The target is MPT-synthase sulfurylase (ISS) from Blastocystis.

Target sequence: MPTTISEELLQKMRQYATSFTKDLPPENVIHCEELWKLMSESEEYILLVDTRSDEEINVSRITGAISYSEYLERLDNENFPFVKTICYSTIGGRSCNVVKELIKKGVNAYSLEGGLIEWCNSEHGDLVDSKGNPTHLVHVFNPDYRPLFNSSYVCVY

Starting nanobody, numbered sequentially: EVQLVESGGGLVQPGGSLRLSCAASGRTYYIYASGWFRQAPGKGRELVASISNPGRSTYYPDSVEGRFTISRDNAKRMVYLQMNSLRAEDTAVYYCAAADQGFSGEDFSYWGQGTQVTVSS

In silico complex, binder last:
Amino acid sequence: MPTTISEELLQKMRQYATSFTKDLPPENVIHCEELWKLMSESEEYILLVDTRSDEEINVSRITGAISYSEYLERLDNENFPFVKTICYSTIGGRSCNVVKELIKKGVNAYSLEGGLIEWCNSEHGDLVDSKGNPTHLVHVFNPDYRPLFNSSYVCVY
Amino acid sequence: EVQLVESGGGLVQPGGSLRLSCAASGRTYYIYASGWFRQAPGKGRELVASISNPGRSTYYPDSVEGRFTISRDNAKRMVYLQMNSLRAEDTAVYYCAAADQGFSGEDFSYWGQGTQVTVSS
């Protein structure tokens, strides 16, 4: 049976997530609604970067995402600093740190506010496994984050 | 999931022209490059045109340079191949293909079913 996240937990999660992005310029923070519009309505290519570990990514990722190590290889060869580069992690901590570094290099970079937690709870959030097949599995990074994912997801740690 | 469907193939006389179309469906925000390949009987698949998504850089091998033009209409999610001055050796099945941003360099991972182009007098 699907369960909604308690309002108290959701507020605490969002306060914690915001603490990471307060150090970024507001124009370098993107929310799930805007990301979905880029993914569904965009006429142009975007670069989606998963800043989590390989173990986490191999459970599931947002469709089309590459790892940060794969991104760095492309940055040296064919990376286009003006391409919208959208970084995410589980709650936004790691992606915020990555975006801080990318901004110094002149990259058009954004951190996804609230990471996979917000994405998985959003209307259009979905994930794929390492073969590109839809999945409801998600690596939660921290067992304390398990209650923050709606009940349709199977949380792995 | 990205799906690609080609159209516009057919029979044409030498010196004639054809325009192939490739319609993409699904979410395409992660497609780095689109291309056209062809395969003649008894030969391997040959890239005949590609276009990168950022910057719209194009590539053509010598065999078609100056005769073939790839273009893209992002609003319609379409990729086109304009083929002019067609020759008998252009006879082949033409495939639309797309490469995603996630993996090895120029690997095209999505393919259409192909459309036949026949150039004969």

All structures here, and every gain or loss in binding, are computed predictions that no experiment has confirmed.

## Candidate 1: positions 29, 100 and 102

Arginine in place of Tyr29, glycine in place of Asp100 and serine in place of Gly102 are together predicted to impair binding. Tyr29, in CDR1, rests against the target's Met39 and Ile46 and hydrogen-bonds to its backbone at Ile46 and Thr63. The two CDR3 residues make little or no contact. The candidate cannot be placed reliably, and the starting nanobody remains the template for further mutations.

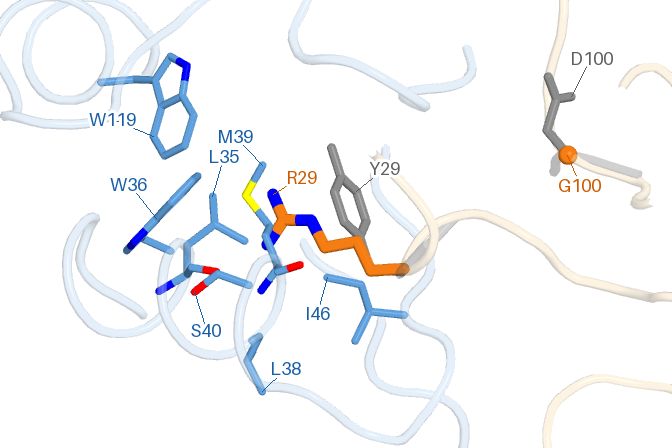
Arg29 and Gly100 overlaid on the template's pose near target Met39 and Ile46, with old side chains gray, new ones orange and target residues blue. Throughout, dashed lines are the polar contacts of just the one model drawn; a bond that most other predictions lack is treated as absent in the text.

## Candidate 2: positions 29 and 31

With phenylalanine in place of Tyr29 and leucine in place of Ile31, the modelled interaction gets weaker. Ile31 only grazes the target's Tyr45. Phenylalanine lacks tyrosine's hydroxyl for bonding to target Thr63, a possible cause, though the pose is uncertain and neither mutation is isolated.

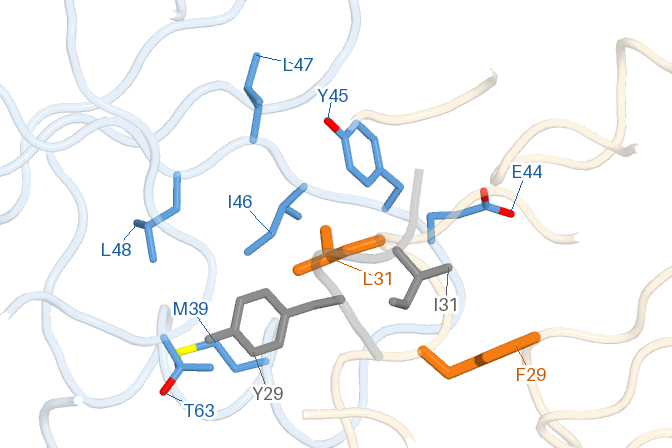
Phe29 and Leu31 overlaid on the template's pose near target Tyr45, Ile46 and Thr63.

## Candidate 3: position 55

Aspartate in place of Gly55 is computed to be favorable. This CDR2 glycine has no lasting contact, whereas aspartate lies against the target's Phe80. Having a side chain here probably helps cover the aromatic ring. This candidate becomes the template.

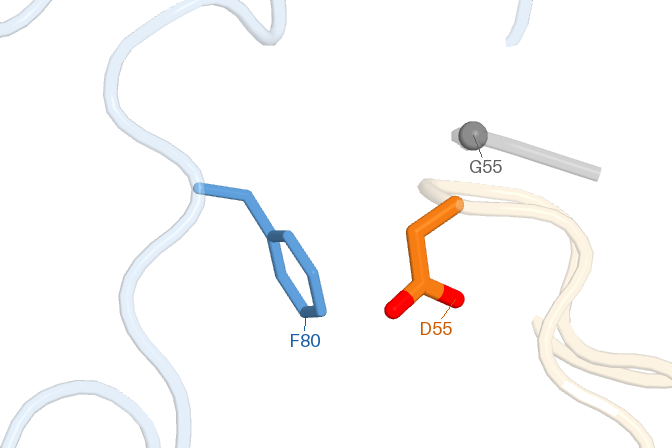
Aspartate in place of Gly55 beside target Phe80.

## Candidate 4: positions 29, 54 and 102

Lysine in place of Tyr29, aspartate in place of Pro54 and serine in place of Gly102 make a candidate far inferior by the score. Pro54 normally nestles against the target's Tyr45 and Phe80. No dependable pose emerges, but charges at positions 29 and 54 plausibly suit their largely nonpolar surroundings poorly.

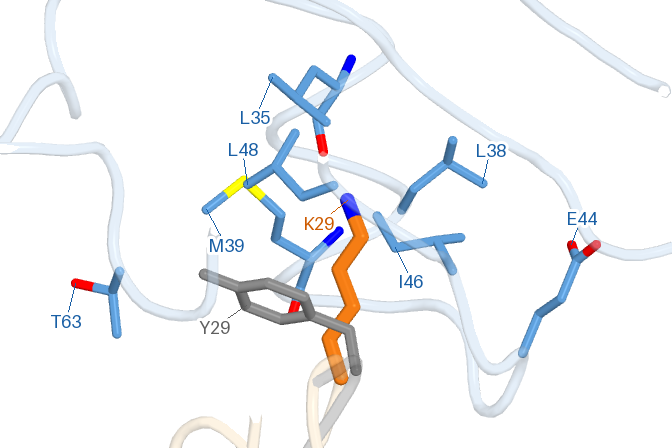
Lys29 overlaid on the template's pose near target Met39, Ile46 and Leu48.

## Candidate 5: position 29

On its own, arginine in place of Tyr29 is predicted to impair binding severely. Its new contacts are uncertain, but the loss can now be assigned to this position. A flexible, charged chain seems a poor substitute for a ring against the target's Met39 and Ile46.

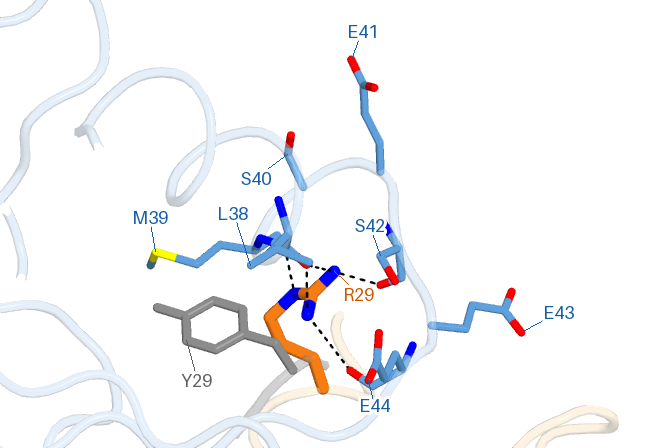
Arginine in place of Tyr29 near target Met39 and Glu43.

## Candidate 6: positions 53 and 101

The modelled interaction gets stronger with arginine in place of Asn53 and threonine in place of Gln101. Arg53 keeps the contact with target Tyr45 and adds a hydrogen bond to the backbone of target Glu43. The shorter Thr101 gives up the target's Leu47 and Gly64 but still touches its Ile66 and bonds to its Tyr45 and Arg74.

Meanwhile, binder Tyr32 settles against target Tyr45 and Phe80, and binder Asp55 leaves that phenylalanine. Either mutation could account for the gain, and both enter the template.

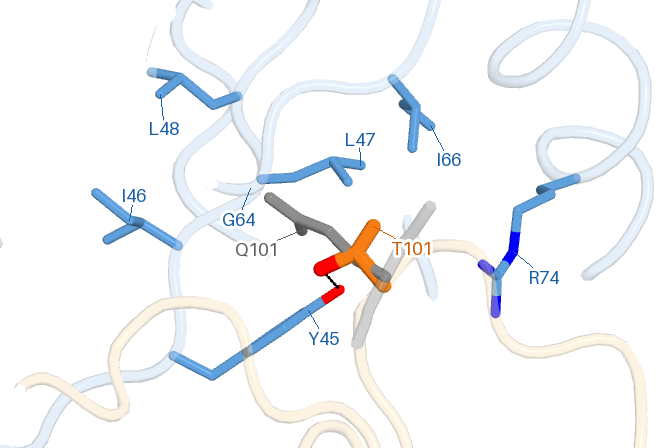
Threonine in place of Gln101 among target Tyr45, Ile66 and Arg74.

## Candidate 7: positions 32, 101 and 103

Valine in place of Tyr32, valine in place of Thr101 and tryptophan in place of Phe103 are computed to be strongly unfavorable. The pose is unresolved. Possible causes include losing the ring at 32 and the hydroxyl at 101, both of which engage the target's Tyr45.

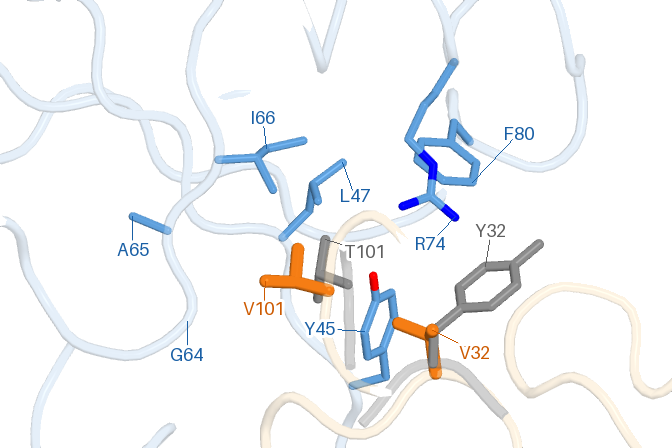
Val32 and Val101 overlaid on the template's pose near target Tyr45, Ile66 and Phe80.

## Candidate 8: positions 32, 102 and 103

Glutamate in place of Tyr32, arginine in place of Gly102 and lysine in place of Phe103 leave the modelled interaction much weaker, with no trustworthy pose. Gly102 and Phe103 only brush the target, so suspicion falls on putting a charge where Tyr32 meets target Tyr45 and Phe80, although any of the three could contribute.

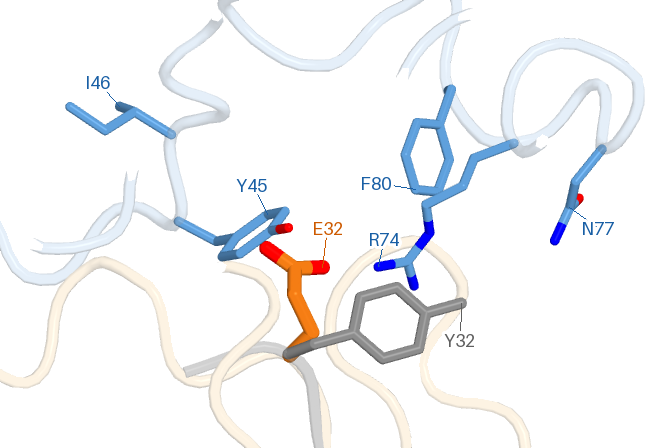
Glu32 overlaid on the template's pose near target Tyr45 and Phe80.

## Candidate 9: positions 32 and 55

The candidate with tryptophan in place of Tyr32 and asparagine in place of Asp55 is far inferior by the score. Trp32 keeps target Tyr45 but loses target Phe80, which Asn55 picks up. Binder Phe103 gains target Arg74, while binder Arg27 leaves target Met39. The larger ring may fit badly, but these exchanges hardly explain so large a drop.

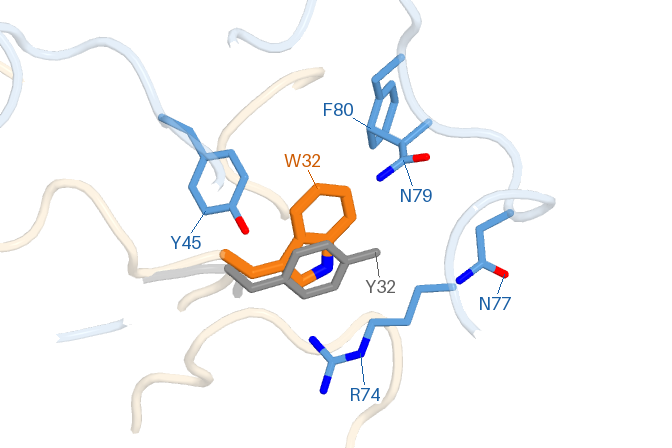
Tryptophan in place of Tyr32 near target Tyr45 and Phe80.

## Candidate 10: positions 29 and 32

Glutamine in place of Tyr29 and lysine in place of Tyr32 are predicted to impair binding greatly. The template's rings cover the target's Met39, Ile46 and Leu48, and its Tyr45 and Phe80, respectively. Flexible polar chains probably cannot reproduce that packing, though their placement is uncertain.

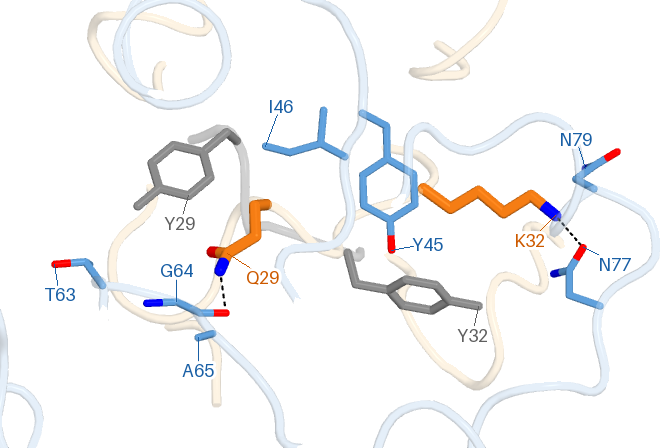
Gln29 and Lys32 replacing tyrosines, with target Tyr45, Ile46 and Thr63.

## Candidate 11: position 103

Serine in place of Phe103 leaves predicted binding about the same. The ring merely skims the target's Arg74, and serine makes no stable contact, so little seems to be lost. The template keeps Phe103.

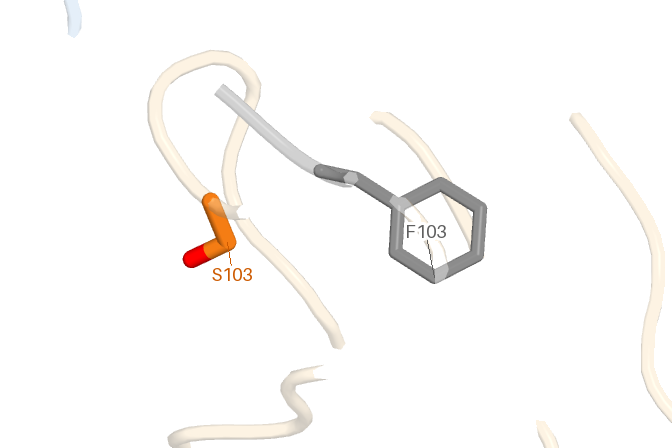
Serine in place of Phe103, with no target residue near enough to draw.

## Candidate 12: position 53

Histidine in place of Arg53 is computed to be roughly neutral. It loses the bond to target Glu43 and most contact with target Tyr45, and binder Arg27 slips off target Met39. These contacts therefore appear dispensable. Arg53 stays in the template.

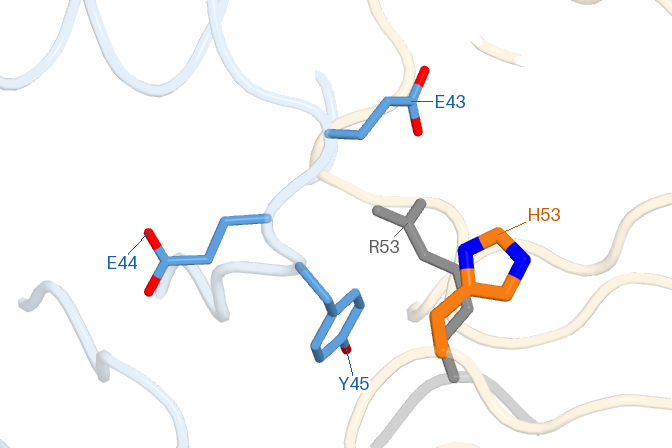
Histidine in place of Arg53 beside target Glu43 and Tyr45.

## Candidate 13: positions 30 and 102

With asparagine in place of Tyr30 and threonine in place of Gly102, the modelled interaction weakens sharply. Tyr30 lies over the target's Thr63 and Gly64, which a smaller side chain may fail to cover. Threonine could also strain the loop where glycine fits. Without a reliable pose, both ideas remain tentative.

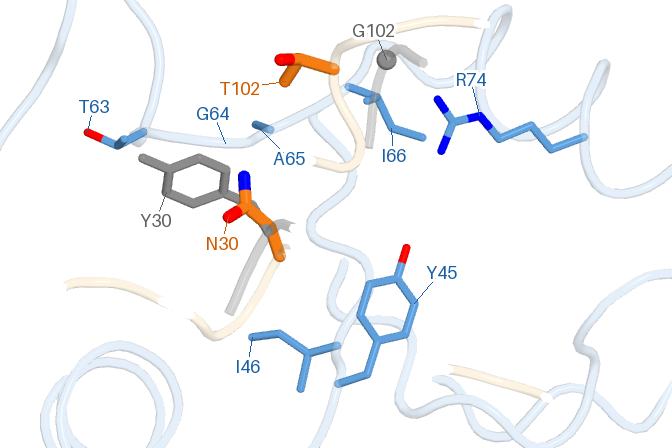
The Asn30 and Thr102 mutations with target Thr63, Gly64 and Ile66.

## Candidate 14: positions 100, 103 and 108

Alanine in place of Asp100, isoleucine in place of Phe103 and tyrosine in place of Phe108 are predicted to improve binding. Positions 100 and 108 have no lasting target contact before or after. Ile103, however, meets the target's Lys131, perhaps along its hydrocarbon stem, and binder Ser104 forms a backbone-to-backbone hydrogen bond with target Ser130.

Binder Thr101 trades its bonds to target Tyr45 and Arg74 for bonding to target Gly64, and binder Asp55 takes over from Tyr32 on target Phe80. CDR3 appears to reseat, and all three mutations join the template.

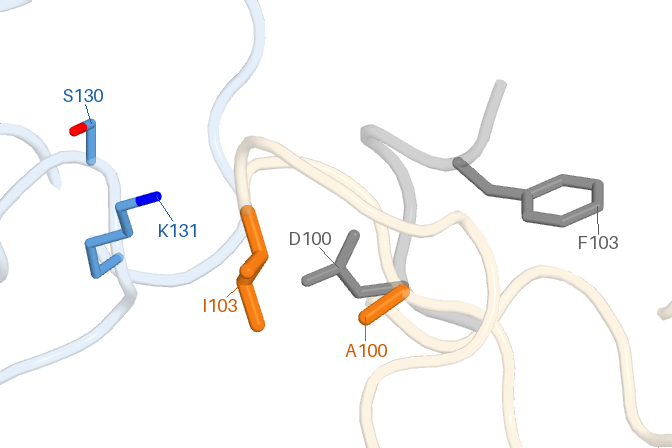
Ile103 and Ala100 with target Ser130 and Lys131, the previous binder overlaid on the new pose.

## Candidate 15: positions 56, 99 and 107

Glycine in place of Arg56, arginine in place of Ala99 and threonine in place of Asp107 come out about level by the score. Of these positions, only 99 gains a contact, a salt bridge to target Glu78. Other contacts shift, and the bond from binder Ser104 to target Ser130 disappears, so gains and losses may cancel. The template is unchanged.

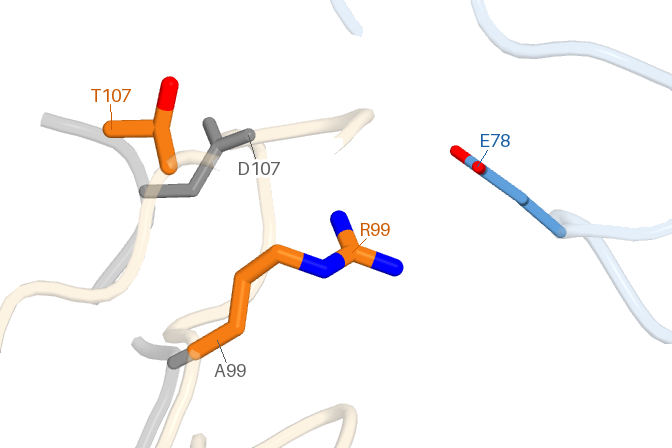
The Arg99 and Thr107 mutations with target Glu78.

## Candidate 16: positions 29, 54 and 103

Tryptophan in place of Tyr29, leucine in place of Pro54 and asparagine in place of Ile103 are computed to be highly unfavorable. Trp29 touches more of the target but no longer hydrogen-bonds to its Thr63. Leu54 loses target Phe82, Asn103 loses target Lys131, and binder Ser104 releases target Ser130. The cost cannot be assigned to one mutation.

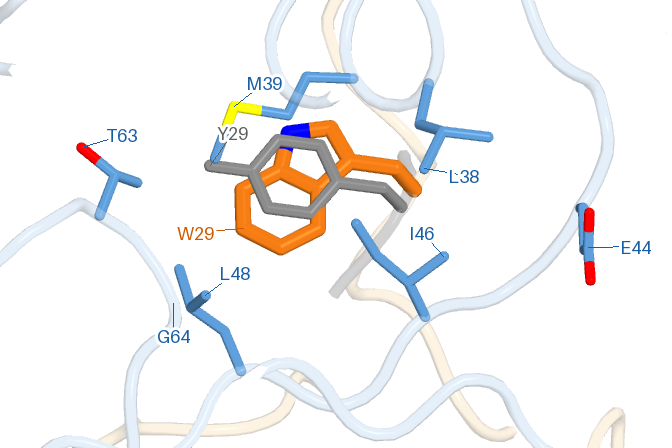
Tryptophan in place of Tyr29 among target Met39, Ile46, Leu48 and Thr63.

## Candidate 17: position 103

Serine in place of Ile103 is inferior by the score. Contact with target Lys131 vanishes, as does the bond between binder Ser104 and target Ser130. Since serine earlier matched phenylalanine, isoleucine probably supplies something neither does, perhaps by holding CDR3 against this patch. The template keeps it.

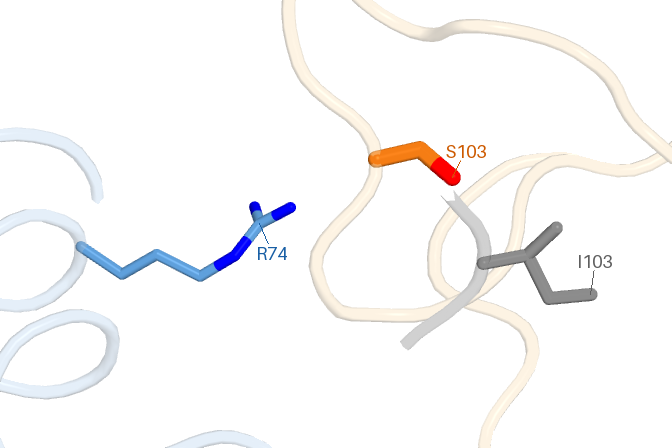
Serine in place of Ile103 with target Arg74, the previous binder overlaid on the new pose.

## The resulting design

Candidate 14 is the best overall, far superior to the start by the score, and its interface is modelled with confidence. It carries Arg53, Asp55, Ala100, Thr101, Ile103 and Tyr108.

Final sequence: EVQLVESGGGLVQPGGSLRLSCAASGRTYYIYASGWFRQAPGKGRELVASISRPDRSTYYPDSVEGRFTISRDNAKRMVYLQMNSLRAEDTAVYYCAAAATGISGEDYSYWGQGTQVTVSS

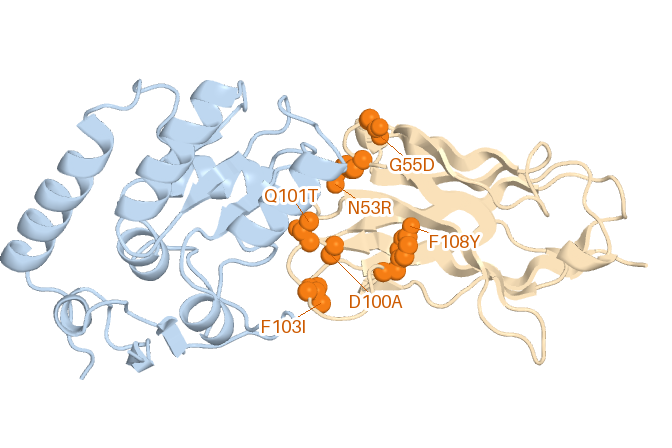
The final complex, with the target pale blue, the binder pale orange and mutated side chains as orange spheres.

The predictions favor keeping the CDR1 tyrosines. Tyr29 has the clearest support, combining a ring for the target's Met39, Ile46 and Leu48 with a hydroxyl for its Thr63 backbone. Binder Tyr30 covers target Thr63 and Gly64, while binder Tyr32 and Pro54 meet the aromatic patch around target Tyr45, though these three are only mutated in combinations. Binder Arg27 and Arg77, never varied, form salt bridges with target Asp126 and Glu43, respectively.

Around this core, the predictions favor aspartate over glycine at binder position 55 and a branched nonpolar isoleucine at 103. Threonine at 101 fits with either arginine or histidine at 53. They argue against charged or flexible polar replacements for the tyrosines and against a small polar residue in place of Ile103, and they give no support to enlarging Tyr29 or Tyr32 to tryptophan or to replacing Gly102.